# Fitting a helical minibinder to riboflavin synthase

This site on bacterial riboflavin synthase poses a mixed chemical problem: hydrophobic side chains, spread over helices and loops, lie beside charged residues and exposed backbone. A binder must cover the former without leaving buried polar groups unpaired.

Target sequence: MFSGLVAALGEVRALRRRGRGAVVEVRCAFSAEPLAAGESVAVQGVCLTVVAPDGEGFSADLSPETLSRTTLGTLRPGAKVNLERSLRLDSRIGGHIVLGHVDATTSVVAVLPGDGFQAVRFALPGAVAGEVALKGSVALDGVSLTVAALGEGWFDVALIPTTISGTTLGKLGPGDKVNLETDVLAKYVRRALGGQRRDLESLLSGLSDETD

Starting minibinder, 73 residues: GRRELFERLVAVAERSPNRNARRLARLFRRAFEQAGADEPEPEELQIVHLHLRARFGDQDPELRRLLEEIARQ

Predicted complex (target, then binder):
Amino acid sequence: MFSGLVAALGEVRALRRRGRGAVVEVRCAFSAEPLAAGESVAVQGVCLTVVAPDGEGFSADLSPETLSRTTLGTLRPGAKVNLERSLRLDSRIGGHIVLGHVDATTSVVAVLPGDGFQAVRFALPGAVAGEVALKGSVALDGVSLTVAALGEGWFDVALIPTTISGTTLGKLGPGDKVNLETDVLAKYVRRALGGQRRDLESLLSGLSDETD
Amino acid sequence: GRRELFERLVAVAERSPNRNARRLARLFRRAFEQAGADEPEPEELQIVHLHLRARFGDQDPELRRLLEEIARQ
């Protein structure tokens, strides 16, 4: 489990095919504690198990499903990746609950730069459209973001300066692909309603109000 | 088992003085019932635990103690 608050930028050293899967090698440094073998780390929002930490980074196994369903299958040496270590039982949660289970990839439609922030429009895949709500949360490449605008087949987020400088999202352009994970709370609302369509914005907004 | 822990956790939250804790607990109960499973998956119990802890754990001492008990298991 993760919070969608990226802790470090890593660099891909290698992606090596192993049968139908692969091994990714990532260079990174975490300032507080060394990585441990068996620890879970989100890489571009994908939950991976650390296999061989070596003080300069780690390796992890990529399943065939991970390669086909996420952007990880297209990583090249030198690519930057968002990294977050798994939540501890006593961790504070600053974003939302992120499983590290990517639901879909999606594409940047447009980038609307402004003075010190960016509005970014993404395509909204039909399969997950019922799980995205105005003012709700999504994770994009493992970054917890609020849906600032929502329409047919698209949604917008606003990137604040810390997200622009501290994550891979600051360098996105039209056509770039990202990993999308919808809010697990939206999945529970959808399941509780038995698949019936409701105003998801209203239901999720009431549950996510910080003042209550 | 995990079903017993789920039931205890949701029941405590359903009695919370916090309206949103009660609403979230009822949501999780209804979602579990609609799934038709005999027992929640370990990840599902963790999802319920973390959502209740993150939003209400500091506001309800009974909920906090139960969340801490579950965390030791």
């Amino acid at each position: 489990m993760f919070s969608g608050l990226v802790a470090a930028l890593g660099e891909v050293r290698a992606l090596r095919r192993r049968g139908r899967g692969a091994v990714v090698e990532v260079r990174c440094a975490f300032s507080a504690e060394p990585l441990a073998a068996g620890e879970s780390v989100a890489v571009q929002g994908v939950c991976l198990t650390v296999v061989a930490p070596d003080g300069e980074g780690f390796s992890a196994d990529l399943s065939p499903e991970t390669l086909s369903r996420t952007t990880l299958g297209t990583l090249r040496p030198g690519a930057k990746v968002n990294l977050e270590r798994s939540l501890r039982l006593d961790s504070r949660i600053g974003g939302h609950i992120v499983l590290g289970h990517v639901d879909a990839t999606t594409s940047v439609v447009a980038v609307l730069p402004g003075d010190g922030f960016q509005a970014v429009r993404f395509a909204l895949p039909g399969a997950v459209a019922g799980e995205v709500a105005l003012k709700g949360s999504v994770a994009l490449d493992g970054v917890s973001l609020t849906v600032a605008a929502l329409g047919e087949g698209w949604f917008d987020v606003a990137l604040i300066p810390t997200t622009i400088s501290g994550t891979t999202l600051g360098k996105l352009g039209p056509g770039d692909k990202v990993n999308l994970e919808t809010d697990v709370l939206a999945k529970y609302v959808r399941r509780a309603l038995g698949g019936q369509r409701r105003d998801l914005e209203s239901l999720l907004s009431g549950l996510s109000d910080e003042t209550d | 088992g995990r079903r017993e822990l789920f039931e205890r956790l949701v029941a405590v939250a359903e009695r919370s003085p916090n309206r949103n804790a009660r609403r979230l607990a009822r949501l999780f109960r209804r979602a579990f019932e609609q799934a038709g499973a005999d027992e929640p998956e370990p990840e599902e119990l963790q999802i319920v635990h973390l959502h209740l802890r993150a939003r209400f754990g500091d506001q309800d001492p009974e909920l906090r103690r139960l969340l801490e008990e579950i965390a030791r298991q």

The binder meets the target mainly through its second and third helices. All structures and binding effects here are computed predictions, not experimental measurements. Each mutant is made from, and compared with, the running best, initially the starting design.

## 1. Arg55Tyr

Binder Arg55, on helix 3, grazes target Leu207 and Asp209. Predicted binding is essentially unchanged, and the substitution is not kept. Tyrosine finds no lasting contact, suggesting that this position contributes little here.

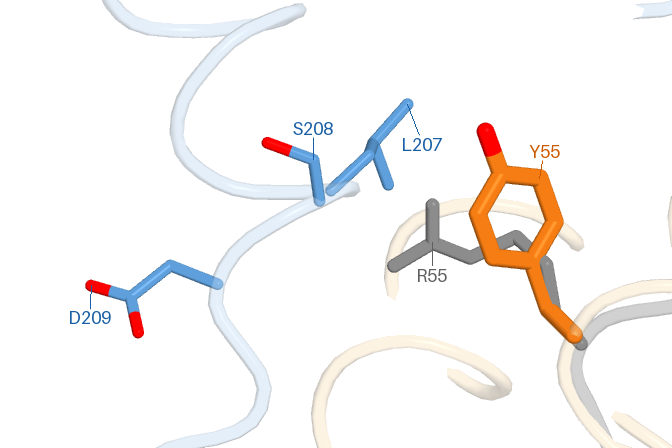
Arg55Tyr near target Leu207, Ser208 and Asp209, with the old side chain gray, the new one orange and target residues blue. Only one of the repeated predictions is pictured each time, with dashes for its possible hydrogen bonds; the text follows the consensus of the predictions, so the two can differ.

## 2. Ala31Leu and Arg55Lys

On helix 2, Ala31 rests against target Tyr188, Arg191 and Ala192, its backbone hydrogen-bonding to Arg191. Arg55 skims target Leu207 and Asp209. The pair reduces predicted binding and is dropped. Leu31 keeps its neighbors but loses the hydrogen bond, while Lys55 only brushes Leu207. Binder Gln34 and Ala35 also lose Arg191, so leucine may crowd this spot.

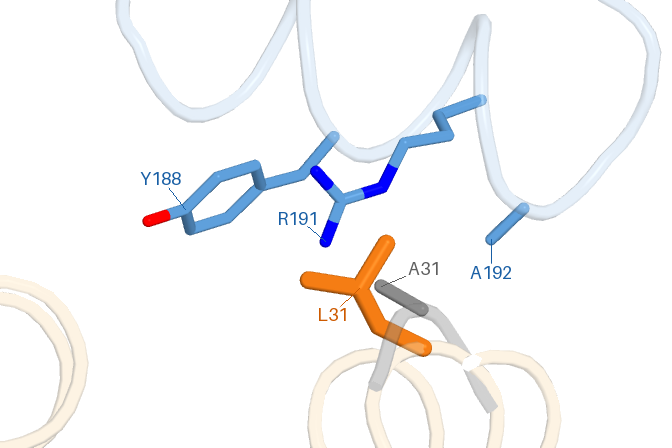
Ala31Leu beside target Tyr188, Arg191 and Ala192.

## 3. Ile47Leu

Ile47, on helix 3, nestles among target Met1, Leu99, Val184 and Tyr188. Predicted binding is reduced, so isoleucine stays. Leucine keeps all these contacts except Tyr188. The two side chains are isomers, which points to branching, rather than size, as the important difference.

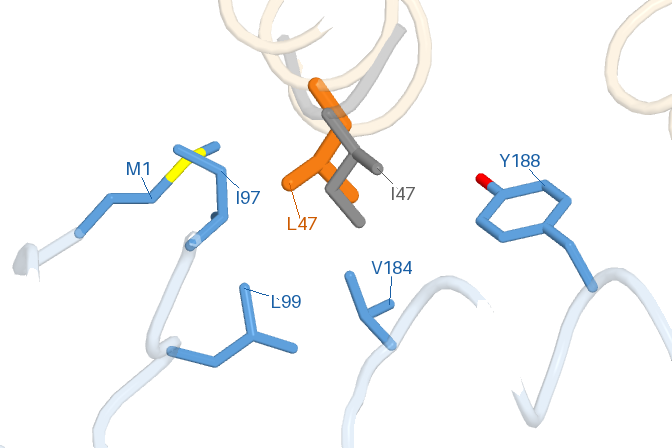
Ile47Leu among target Met1, Ile97, Leu99, Val184 and Tyr188.

## 4. Ala54Val and Ala71Thr

Ala54, on helix 3, touches target Ile93, while Ala71, on helix 4, grazes target Leu89. With predicted binding about unchanged, neither substitution is retained. Val54 still meets Ile93 and Thr71 has no stable partner, so the added bulk apparently buys nothing.

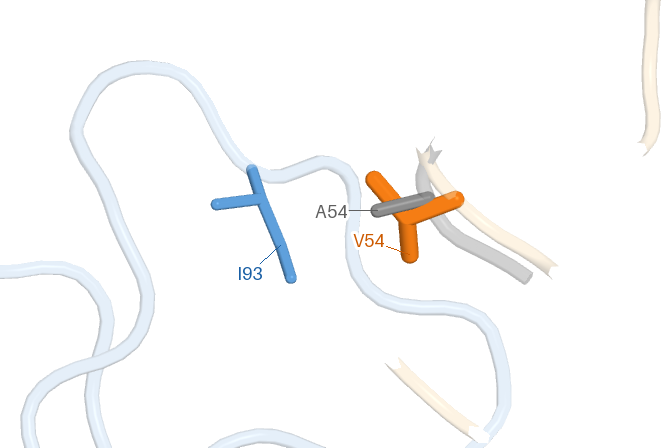
Ala54Val beside target Ile93.

## 5. Glu43Leu and Arg53Trp

On helix 3, Glu43 lies against target Met1, and Arg53 hydrogen-bonds to the backbone of target Leu89 and Ser91. This mutant has reduced predicted binding and is discarded. Leu43 only skims target Met1 and His101, and Trp53 leans on target Asp90. The lost backbone bonds are a plausible cost, though either substitution could be responsible.

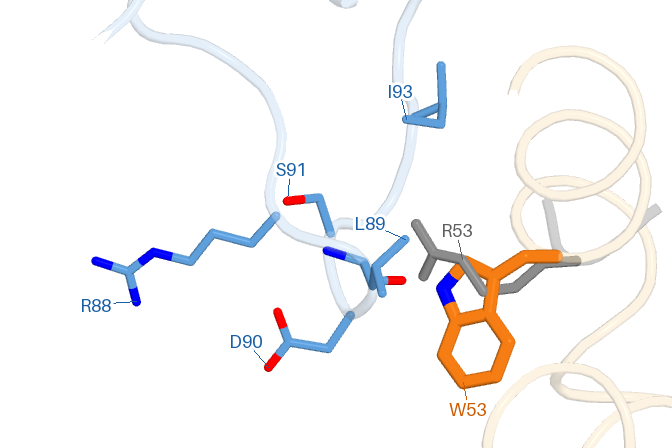
Arg53Trp beside target Arg88, Leu89, Asp90, Ser91 and Ile93.

## 6. Ile47Phe and Phe56His

Ile47 contacts target Met1, Leu99, Val184 and Tyr188, whereas Phe56, further along helix 3, has no regular partner. Predicted binding is greatly reduced, and the running best stands. No reliable bound arrangement emerges. A ring may overfill the space at position 47, but its effect is not isolated.

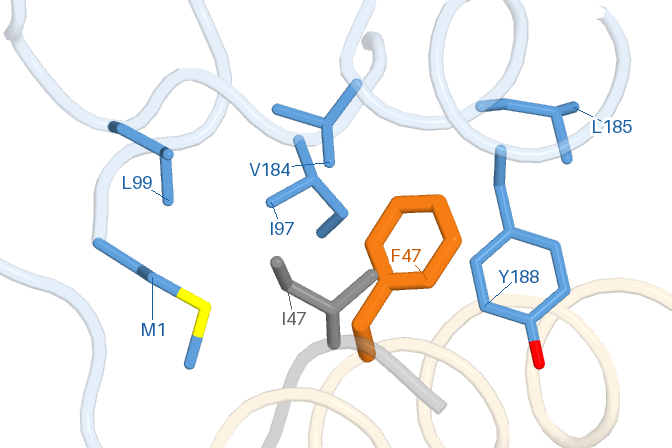
Ile47Phe among target Met1, Leu99, Val184 and Tyr188.

## 7. Glu43Arg and Ile47Leu

Both original residues touch target Met1, and Ile47 also reaches Leu99, Val184 and Tyr188. Predicted binding is reduced, and both substitutions are set aside. Arg43 brushes target Leu99 and His101, while Leu47 holds only Met1 and Leu99. Leucine's effect alone in mutant 3 makes it a likely contributor.

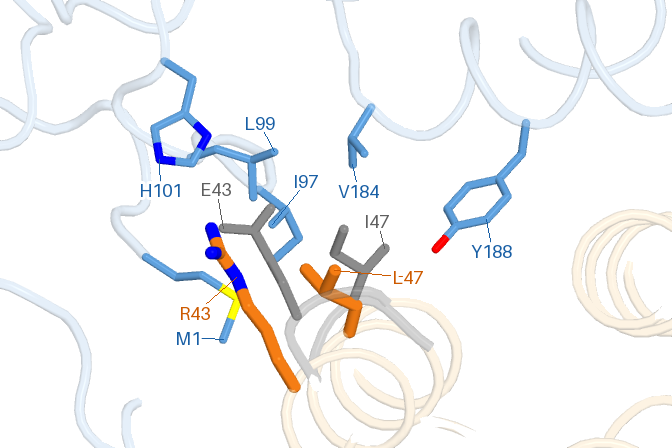
Ile47Leu and Glu43Arg near target Met1, Leu99, His101 and Tyr188.

## 8. Phe28Val and Arg55Asn

Phe28, on helix 2, presses against target Leu185 and Tyr188, and Arg55 lightly touches target Leu207 and Asp209. The mutant is rejected, with sharply reduced predicted binding. Its placement is too uncertain to assign contacts. Since position 55 tolerates tyrosine, losing the Phe28 ring is the likelier cause.

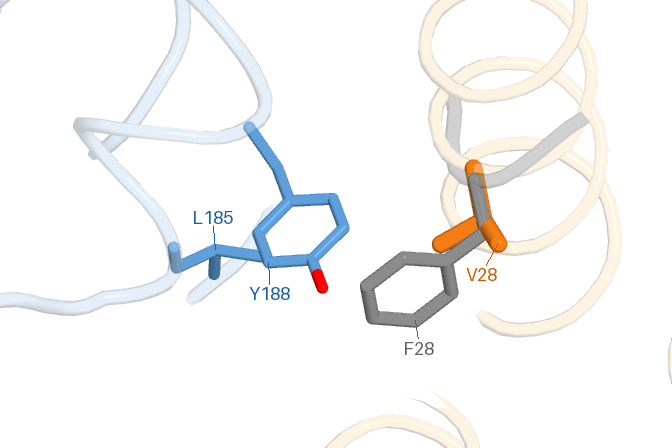
Phe28Val, overlaid on the earlier design's pose, beside target Leu185 and Tyr188.

## 9. Leu27Glu

Leu27, on helix 2, sits against target Tyr188 and Val189. This single substitution greatly reduces predicted binding, so leucine remains. The mutant has no dependable docked structure. The likely problem is the cost of stripping water from a carboxylate against a hydrophobic surface.

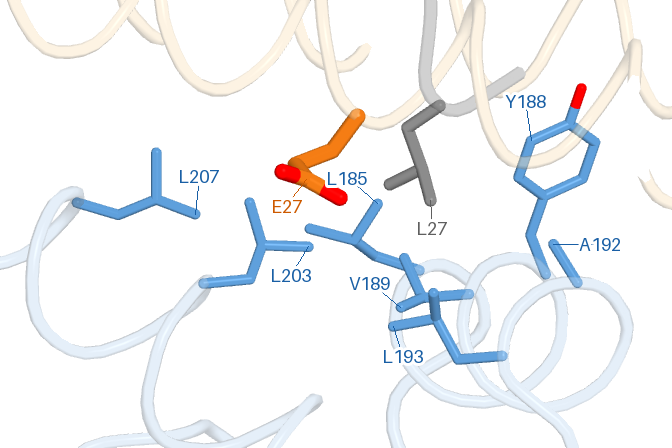
Leu27Glu near target Leu185, Tyr188, Val189 and Leu207.

## 10. His49Tyr

His49, on helix 3, makes no persistent target contact. Predicted binding is improved, making this mutant the running best. Tyr49 only grazes target Leu89, but binder Gln46 and Leu50 now meet that leucine, and Arg53 gains a hydrogen bond to the target's Asp90 backbone. Although some contacts elsewhere disappear, the helix may settle better against this loop.

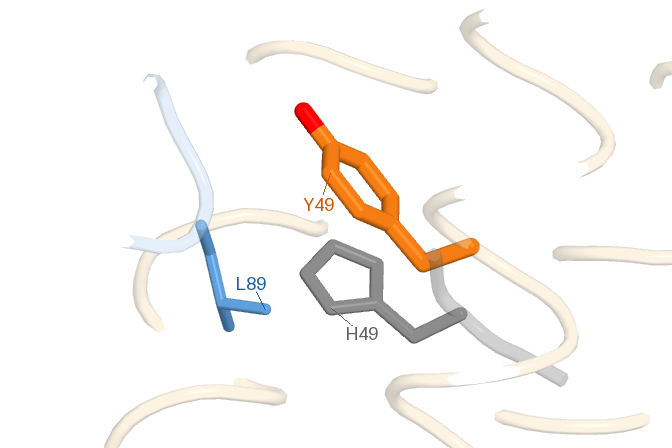
His49Tyr beside target Leu89.

## 11. Asn20Ala and Ala35Ser

On helix 2, Asn20 lacks a steady partner and Ala35 touches target Arg191. Together the substitutions improve predicted binding, and both carry forward. Ala20 tucks against target Leu207 and Ser208, while Ser35 scarcely reaches Arg191. The new packing at position 20 may explain the gain, though neither change is tested alone.

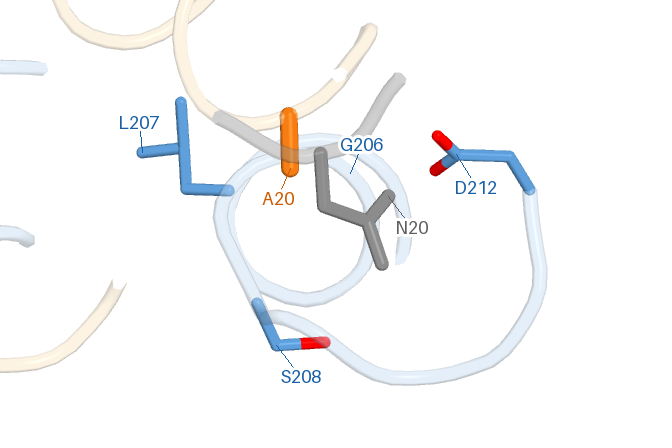
Asn20Ala near target Gly206, Leu207, Ser208 and Asp212.

## 12. Arg30Leu and Leu50Trp

Arg30, on helix 2, touches target Ala192 and hydrogen-bonds to its backbone. Leu50, on helix 3, contacts target Met1, Leu89, Ile93 and Ile97. Predicted binding is reduced, leaving the running best in place. Leu30 loses the hydrogen bond. Trp50 adds target Leu87 and Arg88 but gives up Leu89, as do binder Gln46 and Tyr49, so the indole may be too bulky.

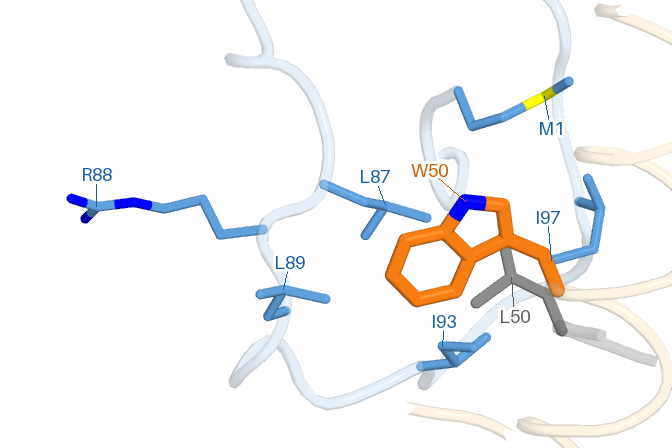
Leu50Trp among target Met1, Leu87, Arg88, Leu89, Ile93 and Ile97.

## 13. Gln46Ala and Ile47Leu

Gln46, on helix 3, spans target Met1 and Leu89, while Ile47 meets Met1, Leu99, Val184 and Tyr188. Greatly reduced predicted binding rules out the pair. Ala46 keeps only a glancing contact with Met1, whereas Leu47 retains isoleucine's partners. Shortening residue 46 probably compounds a subtler mismatch in leucine's shape.

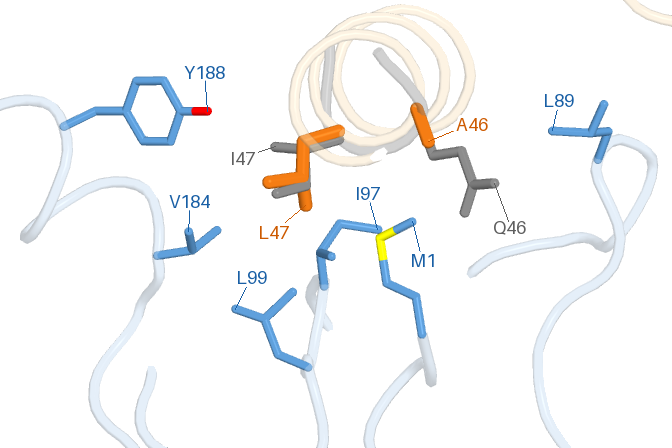
Ile47Leu and Gln46Ala near target Met1, Leu89, Leu99 and Tyr188.

## 14. Leu50Phe and Arg53Lys

Leu50 lies among target Met1, Leu89, Ile93 and Ile97, and Arg53 hydrogen-bonds to the target backbone at Leu89, Asp90 and Ser91. Predicted binding is improved, and both substitutions join the running best. Phe50 adds target Leu87 and Arg88 while keeping leucine's partners. Lys53 loses the hydrogen bonds and rests on target Asp90 and Ile93. The phenyl ring plausibly fills the space better, but lysine may share the credit.

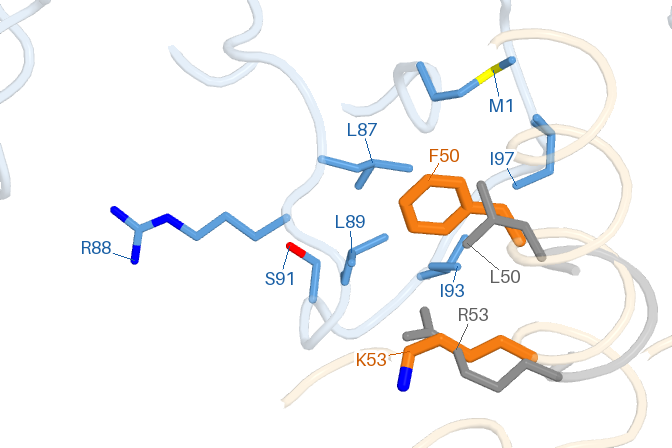
Leu50Phe and Arg53Lys near target Met1, Leu87, Leu89 and Ile93.

## 15. Leu27Ile and Phe50Lys

Leu27 now touches target Tyr188, and Phe50 contacts target Met1, Leu87, Arg88, Leu89, Ile93 and Ile97. Predicted binding is strongly reduced, and neither substitution survives. Ile27 adds target Val189, Ala192 and Leu193. Lys50 loses Leu87 but hydrogen-bonds to the target backbone at Arg88, Leu89 and Ser91. These added contacts do not explain the decline; burying lysine's charge may outweigh them.

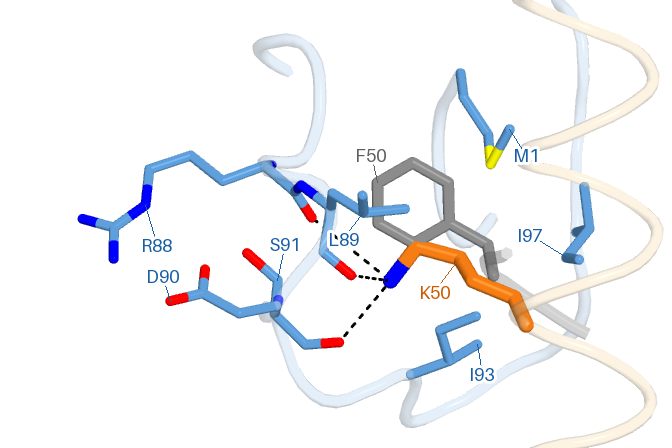
Phe50Lys near target Arg88, Leu89, Ser91, Ile93 and Ile97.

## 16. Leu24Ala and Phe50Leu

Leu24, on helix 2, bridges target Leu185 and Leu207, while Phe50 covers target Met1 and the loop residues around Leu89. The pair greatly reduces predicted binding and is not adopted. Ala24 merely brushes Leu207, and Leu50 retains only target Met1, Leu89 and Ile93. Both smaller side chains probably leave hydrophobic surface uncovered.

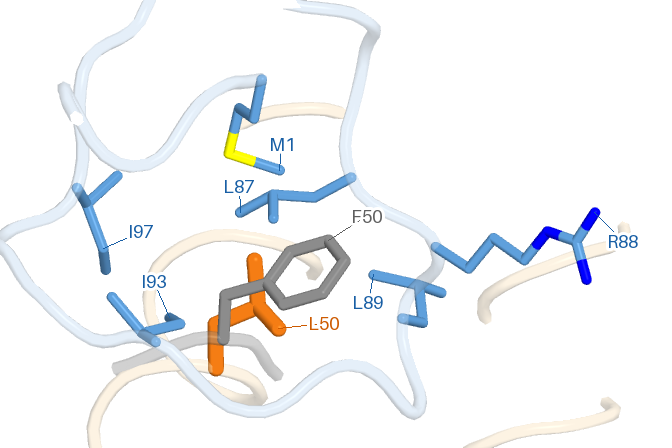
Phe50Leu among target Met1, Leu87, Arg88, Leu89, Ile93 and Ile97.

## What the predictions favor

The best design is mutant 14, carrying Asn20Ala, Ala35Ser, His49Tyr, Leu50Phe and Arg53Lys. Its predicted binding is greatly improved over the start, and its interface is modelled with confidence.

Final sequence: GRRELFERLVAVAERSPNRAARRLARLFRRAFEQSGADEPEPEELQIVYFHLKARFGDQDPELRRLLEEIARQ

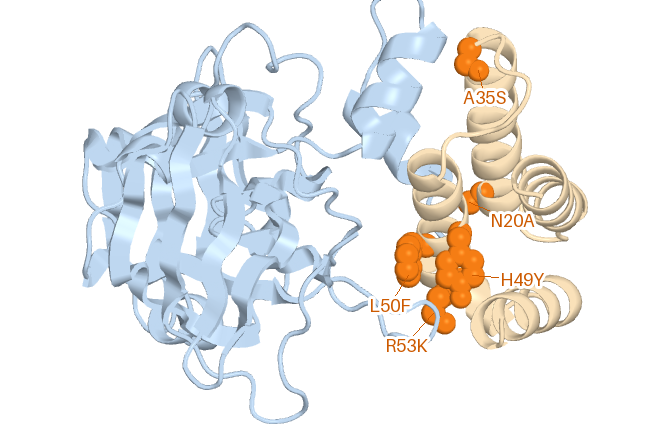
The final complex, with the target pale blue, the binder pale orange and side chains that differ from the start as orange spheres.

The predictions favor closely fitted hydrophobic side chains on both helices. On helix 2, binder Leu24, Leu27 and Phe28 together cover target Leu185, Tyr188 and Leu207, with alanine apparently suiting positions 20 and 31. On helix 3, isoleucine is preferred at 47, against target Met1, Leu99, Val184 and Tyr188. Tyrosine at 49 and phenylalanine at 50, the latter tested alongside Lys53, suit the target's Leu89 loop, and Gln46 appears worth keeping beside target Met1. Polar contacts complete the interface, including binder Arg19 with target Glu210 and binder Glu43 with target His101.

The clearest things to avoid are glutamate at 27 and leucine at 47. Paired substitutions also argue, less directly, against shrinking 24, 28 or 46, enlarging 31 or 47, and placing lysine or tryptophan at 50. At these hydrophobic patches, the predictions favor a matching nonpolar shape over extra bulk or added hydrogen bonds.